Client: My target is a response regulator receiver domain-containing protein from Algoriphagus, possibly just one domain of it: MKIKLLIIDDDKVSLLIAEKFLIVSGIKKIVQEILIFNKPIDALKLLFAAEDNDEMCQLWILLDINMPKISGWDFLNRVESVDLKKDVKVIMLTSSISEEDKNRAASYNSVYGYISKPLDMDKCNEIKQIILNSENGI

My starting antibody Fv is: VH: QVQLVQSGAEVKKPGSSVKVSCEASGVTSDDYSLSWVRQAPGQGLEWMGGIYVRFDIINYAQKFQGRVTITADGLTSTVYMELSRLRSEDTAVYFCARAEPSPRRRRPSIQIWGQGTMVTVSA VL: DIQMTQSPSSLSASVGDRVTITCRASQSIFRFLNWYQQKPGKAPSLLIFSGFILQSGVPSRFSGSGSGTDFTLTISSLQPEDFATYYCQQYGNSVYTFGQGTKVEIK

How does it sit?

Consultant: It gathers around the target's C-terminal tail, Asn133 to Ile138. Its heavy chain (HC) also reaches Met1, Leu84 and the hydrophobic pair Ile30 and Leu132, while the first loop of its light chain (LC) covers Ala105 to Tyr114. Numbering is sequential along each chain, and residues without HC or LC belong to the target. All structures and outcomes here are predictions, with no measured affinities behind them.

Client: Each step is compared with the parent, the best design so far. The first pairs HC p.Asp31Asn with LC p.Ser94Gln.

Consultant: HC Asp31 lies against Met1, and LC Ser94 against Gln129. The pair ranks worse. LC Gln94 still meets Gln129, but HC Asn31 only grazes Met1, and HC Arg54 loses its hydrogen bond there. A looser hold on the N-terminus may contribute. The parent stays.

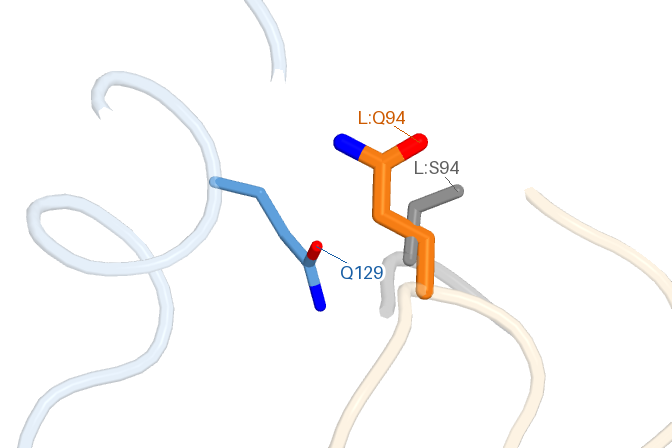
LC p.Ser94Gln beside Gln129, with the old side chain gray, the new one orange and the target blue. The close-ups each come from a single predicted structure, whose polar contacts are dashed; some don't hold up in repeat predictions, and the text doesn't count them.

Client: What about HC p.Phe55Tyr with LC p.Ser50Thr?

Consultant: HC Phe55 rests on Ile30 and Leu132, and LC Ser50 hydrogen-bonds to the Glu135 backbone. The predicted effect is neutral, so neither is kept. The tyrosine covers the same hydrophobic patch, while the threonine makes no lasting contact. The HC contacts with Met1 also go, so losing those is not always costly.

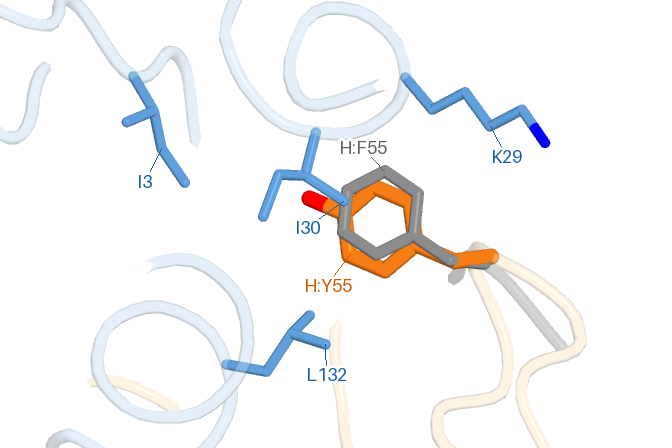
HC p.Phe55Tyr with Ile3, Lys29, Ile30 and Leu132.

Client: And HC p.Arg54Ser with HC p.Pro101Val?

Consultant: HC Arg54 bonds to the Met1 backbone, and HC Pro101 just brushes Gln58. This is computed to be unfavorable, and both are dropped. The valine finds Leu132, but the short serine loses touch with the target. Either that lost reach or the removal of a loop-stiffening proline could be responsible.

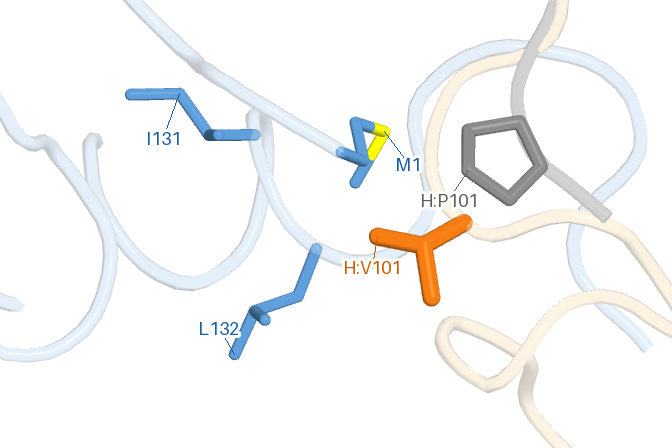
HC p.Pro101Val near Met1, Ile131 and Leu132, with the old binder laid onto the new pose.

Client: Next is HC p.Arg105Lys alone.

Consultant: The arginine leans on Leu84 and hydrogen-bonds to its backbone. The mutant ranks about level, leaving the parent in place. Lysine bonds to the backbone of Val79 and Ser81 instead, suggesting that either long, positive side chain can serve the carbonyls here.

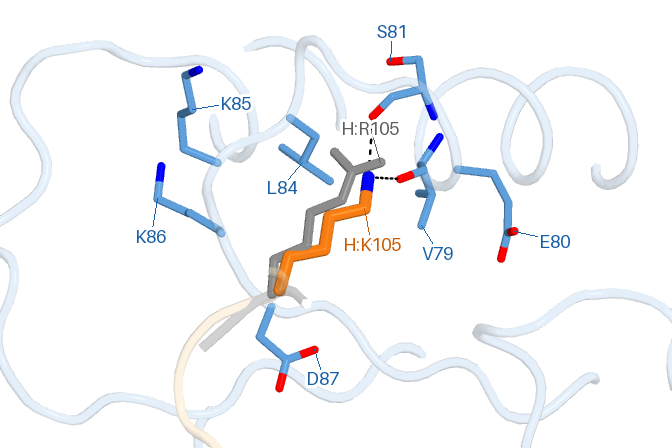
HC p.Arg105Lys beside Val79, Ser81, Leu84 and their neighbors.

Client: What does HC p.Ala99Gly do?

Consultant: The alanine makes only glancing contact with Asn136 and Ile138. The predicted effect is negligible, and it is not adopted. Glycine is equally peripheral. HC Ser109 gains contact with Asn136 while some contacts with Gly137 and Ile138 fade, so the methyl group seems dispensable here.

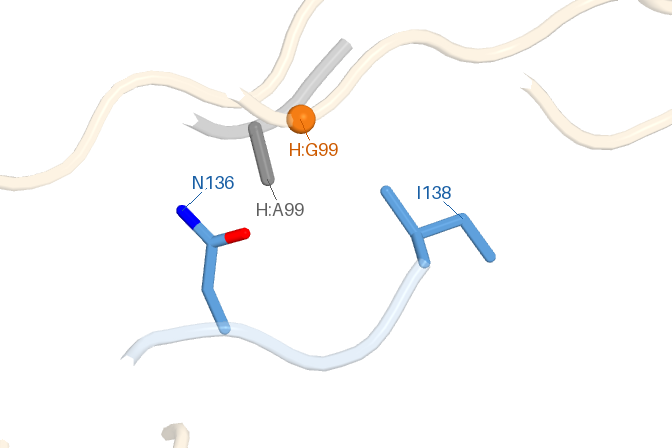
HC p.Ala99Gly near Asn136 and Ile138.

Client: And HC p.Tyr52Leu?

Consultant: The tyrosine sits against Leu132. This mutation ranks better and gives us a new parent. Leucine keeps that contact, while HC Ser109 gains a hydrogen bond to Asn136 and HC Arg105 reaches Lys86. A smaller aliphatic side chain may suit this hydrophobic spot, letting nearby loops settle more easily than the ring does.

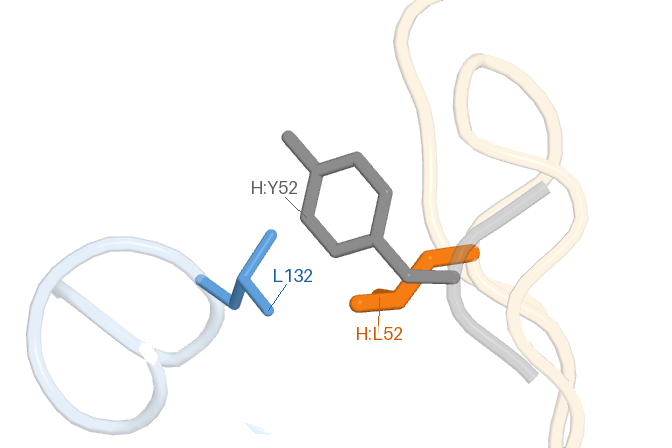
HC p.Tyr52Leu against Leu132.

Client: On that parent, what about HC p.Ala99Gly with HC p.Ile110Asn?

Consultant: HC Ala99 still skims the tail, and HC Ile110 bonds to Asn136 through its own backbone. The predicted effect is negative, so we keep neither. That bond survives, but HC Arg105 loses contacts with Leu84, Lys86 and Asp87. Changing both ends of this long HC loop may unsettle its tip.

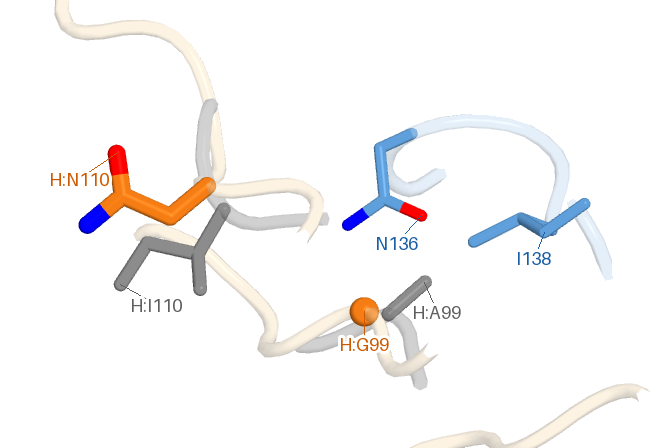
HC p.Ala99Gly and HC p.Ile110Asn near Asn136 and Ile138.

Client: Now LC p.Ser28Asp with LC p.Phe49Asn.

Consultant: LC Ser28 has no persistent partner, and LC Phe49 lies against Asn136. The pair is computed to be neutral and is set aside. The aspartate forms a salt bridge with Lys102, and the asparagine still meets Asn136, but HC Ser109 loses its bond there. Gains and losses may cancel, and exposed salt bridges often add little.

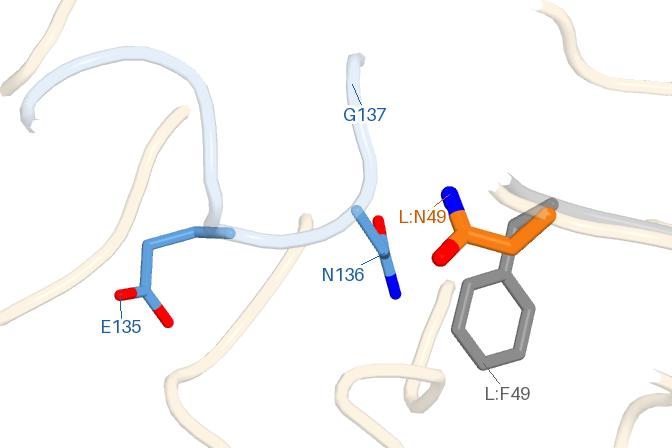
LC p.Phe49Asn beside Glu135, Asn136 and Gly137.

Client: How about HC p.Arg105Ser with LC p.Phe32Trp?

Consultant: In this parent, HC Arg105 bonds to the backbone of Val79, Glu80, Ser81 and Leu84 and lies along Leu84 to Asp87. LC Phe32 touches Tyr112 and Ile130. The combination ranks worse and is discarded. Serine hardly reaches Lys85 and Asp87, while tryptophan gains a bond to the Tyr112 backbone but leaves Ile130. Losing the arginine's network is a plausible cause, though the larger ring could contribute.

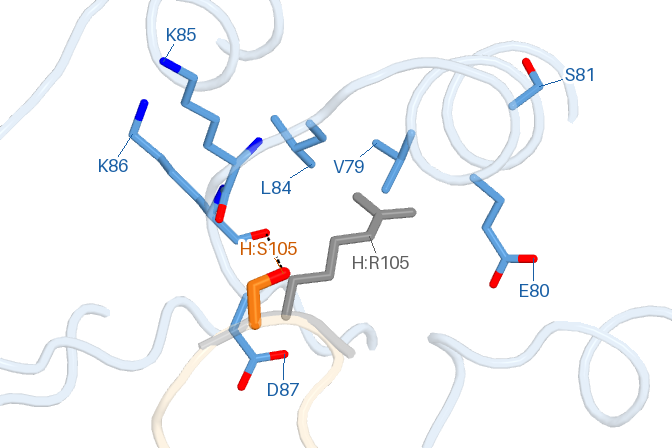
HC p.Arg105Ser with Val79 to Ser81 and Leu84 to Asp87.

Client: And HC p.Asp30Asn with LC p.Phe32Leu?

Consultant: HC Asp30 has no regular contact, and LC Phe32 still meets Tyr112 and Ile130. The predicted effect is positive, and both enter the parent. HC Asn30 stays off the target. The leucine retains only Tyr112, but LC Phe30 gains contact with Ala105, and LC Arg31 with Ala106. Less bulk may seat that loop better, although removing the HC charge could also matter.

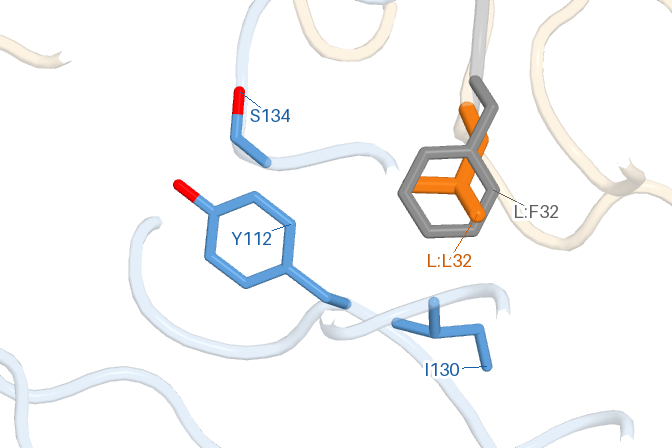
LC p.Phe32Leu with Tyr112, Ile130 and Ser134.

Client: What about HC p.Ile110Asn by itself?

Consultant: The isoleucine now only grazes Asn136. The ranking is essentially unchanged, as is the parent. Asparagine makes no sustained contact. This mutation and HC p.Ala99Gly are each neutral alone, so their joint penalty may reflect the combination or the different parents.

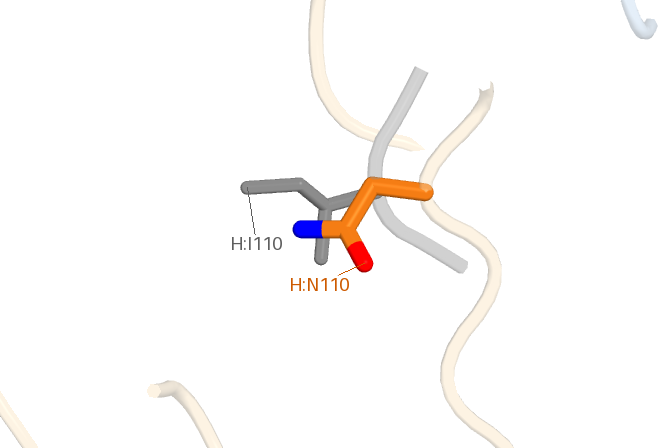
HC p.Ile110Asn, with no target residue close enough to draw.

Client: Next come LC p.Arg31Leu and LC p.Tyr96Trp.

Consultant: LC Arg31 bonds to the backbone of Tyr108, Asn109 and Val111 and rests on Ala106 and Asn109. LC Tyr96 bonds to Asn133 and lies against it, Gly137 and Ile138. This ranks far worse, and neither is retained. Leucine keeps only Ala106, and tryptophan preserves the packing without the bond. Lost hydrogen bonding at either site probably explains the drop.

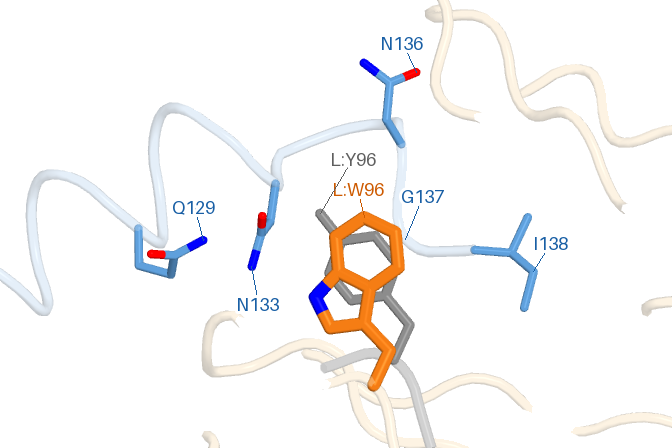
LC p.Tyr96Trp with Gln129, Asn133 and Asn136 to Ile138.

Client: And LC p.Phe52His with LC p.Asn93Gly?

Consultant: LC Phe52 rests on Ser107 and Asn109, and LC Asn93 uses its backbone to bond to Asn133. The pair is computed to be favorable and is carried forward. Histidine hydrogen-bonds to Asn109, glycine preserves the backbone bond, and LC Arg31 adds one to the Ala106 backbone. A polar ring plausibly suits this polar surface, but glycine's flexibility may share the credit.

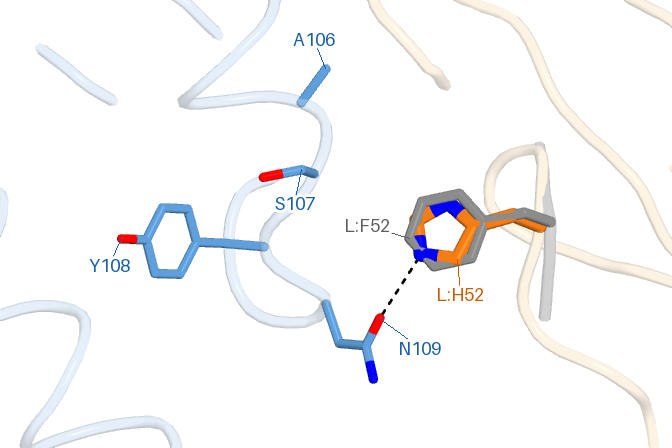
LC p.Phe52His beside Ala106, Ser107, Tyr108 and Asn109.

Client: What happens with HC p.Leu52Val?

Consultant: The leucine is in contact with Leu132. The predicted effect is about nil, so leucine stays. Valine scarcely reaches Leu132, which suggests that the earlier gain owes more to shedding the tyrosine than to tight packing.

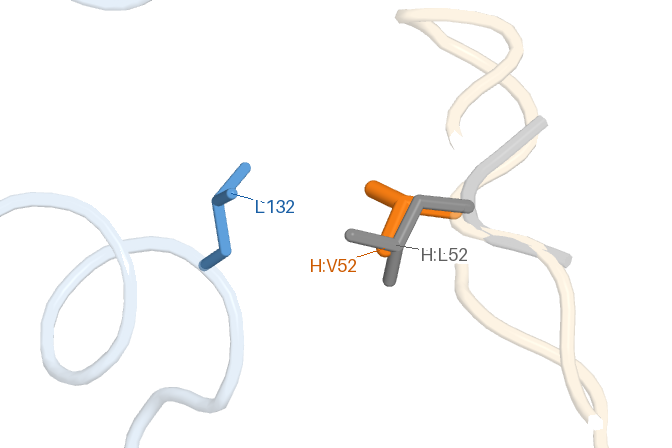
HC p.Leu52Val near Leu132.

Client: Then HC p.Glu100Arg with LC p.Arg31Ser?

Consultant: HC Glu100 brushes Glu135, while LC Arg31 bonds to the backbone of Ala106, Tyr108, Asn109 and Val111. The predicted effect is strongly negative, and the parent stands. The new arginine merely skims Glu135 and Asn136, and the serine loses that whole network. Both large drops involve replacing LC Arg31, which points to its importance, though neither isolates it.

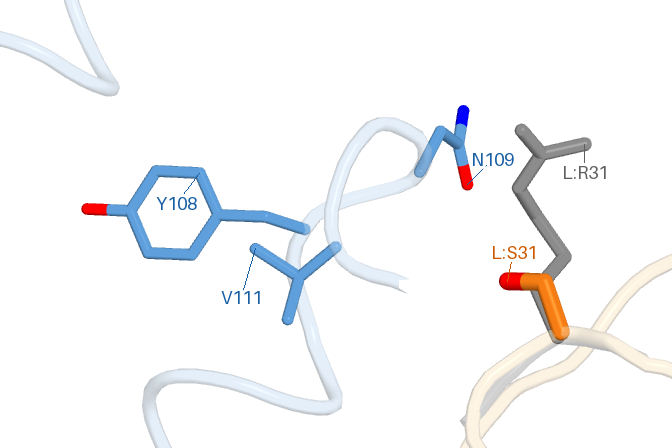
LC p.Arg31Ser near Tyr108, Asn109 and Val111, with the old binder laid onto the new pose.

Client: What of HC p.Asp31Met with LC p.Gln89Asn?

Consultant: HC Asp31 now bonds to the Met1 backbone, and LC Gln89 to that of Gly137. Together the mutations are computed to be unfavorable, so they go no further. Methionine touches Met1 without bonding, and the shorter asparagine barely reaches the tail. HC Ser33 also loses its bond to Ile138. Weaker polar anchoring at either terminus could account for this.

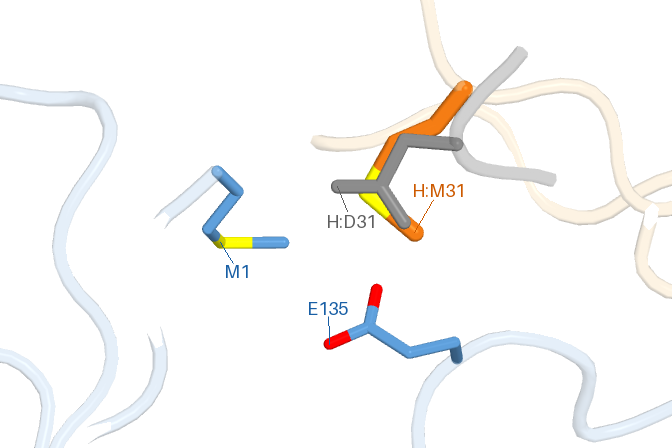
HC p.Asp31Met near Met1 and Glu135.

Client: And HC p.Arg54Met with LC p.Tyr91Asp?

Consultant: HC Arg54 bonds to the Met1 backbone. LC Tyr91 lies along Glu135 to Gly137, bonding to the Glu135 backbone and, through its own backbone, to Asn133. The result ranks worse and is not kept. Methionine offers Met1 only packing. Aspartate keeps the Asn133 bond and adds one to Gly137, but leaves Glu135 and Asn136. Losing the ring and placing a negative charge near Glu135 may hurt, as may the lost Met1 bond.

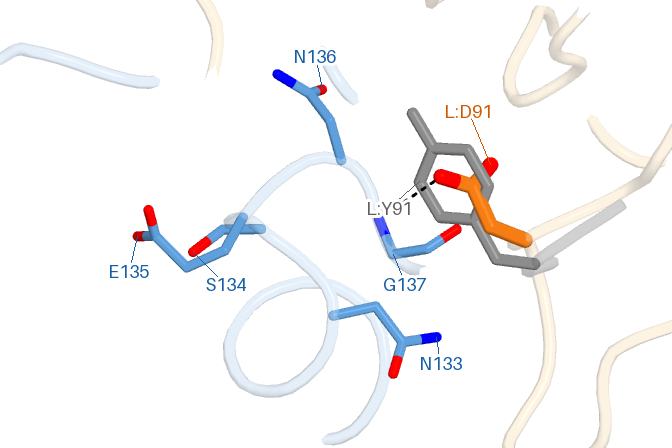
LC p.Tyr91Asp along Asn133 to Gly137.

Client: Which design is best overall?

Consultant: The one carrying HC p.Asp30Asn, HC p.Tyr52Leu, LC p.Phe32Leu, LC p.Phe52His and LC p.Asn93Gly. It ranks far better than the start, with a confidently predicted interface. Its sequence is: VH: QVQLVQSGAEVKKPGSSVKVSCEASGVTSNDYSLSWVRQAPGQGLEWMGGILVRFDIINYAQKFQGRVTITADGLTSTVYMELSRLRSEDTAVYFCARAEPSPRRRRPSIQIWGQGTMVTVSA VL: DIQMTQSPSSLSASVGDRVTITCRASQSIFRLLNWYQQKPGKAPSLLIFSGHILQSGVPSRFSGSGSGTDFTLTISSLQPEDFATYYCQQYGGSVYTFGQGTKVEIK

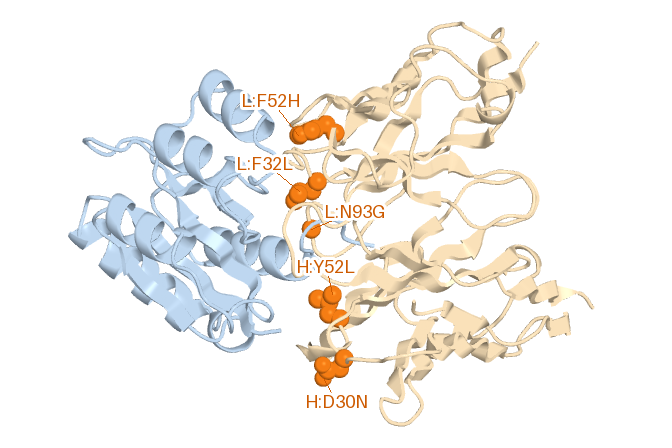
The final complex, target pale blue and binder pale orange, with side chains that differ from the start as orange spheres.

Client: So what does this target want from a binder?

Consultant: The predictions favor side chains that hydrogen-bond to its exposed backbone. Chief among them appears to be LC Arg31, serving Ala106 to Val111 beside the aromatic packing of LC Phe30. A long, positive residue at HC 105, arginine or lysine, suits the stretch from Val79 to Leu84. The tail is held by LC Tyr91, LC Tyr96 and LC Gln89, with HC Trp113 against Ile138, while HC Asp31 and HC Arg54 bond to Met1.

Near Leu132, they favor leucine or valine at HC 52 and accept phenylalanine or tyrosine at HC 55. Leucine at LC 32 and histidine at LC 52 also look suitable, though each arrives with another mutation. On the evidence of paired changes, avoid shortening the backbone-bonding side chains, making them purely hydrophobic, or replacing the tyrosines along the tail. An extra contact alone is no assurance of stronger predicted binding.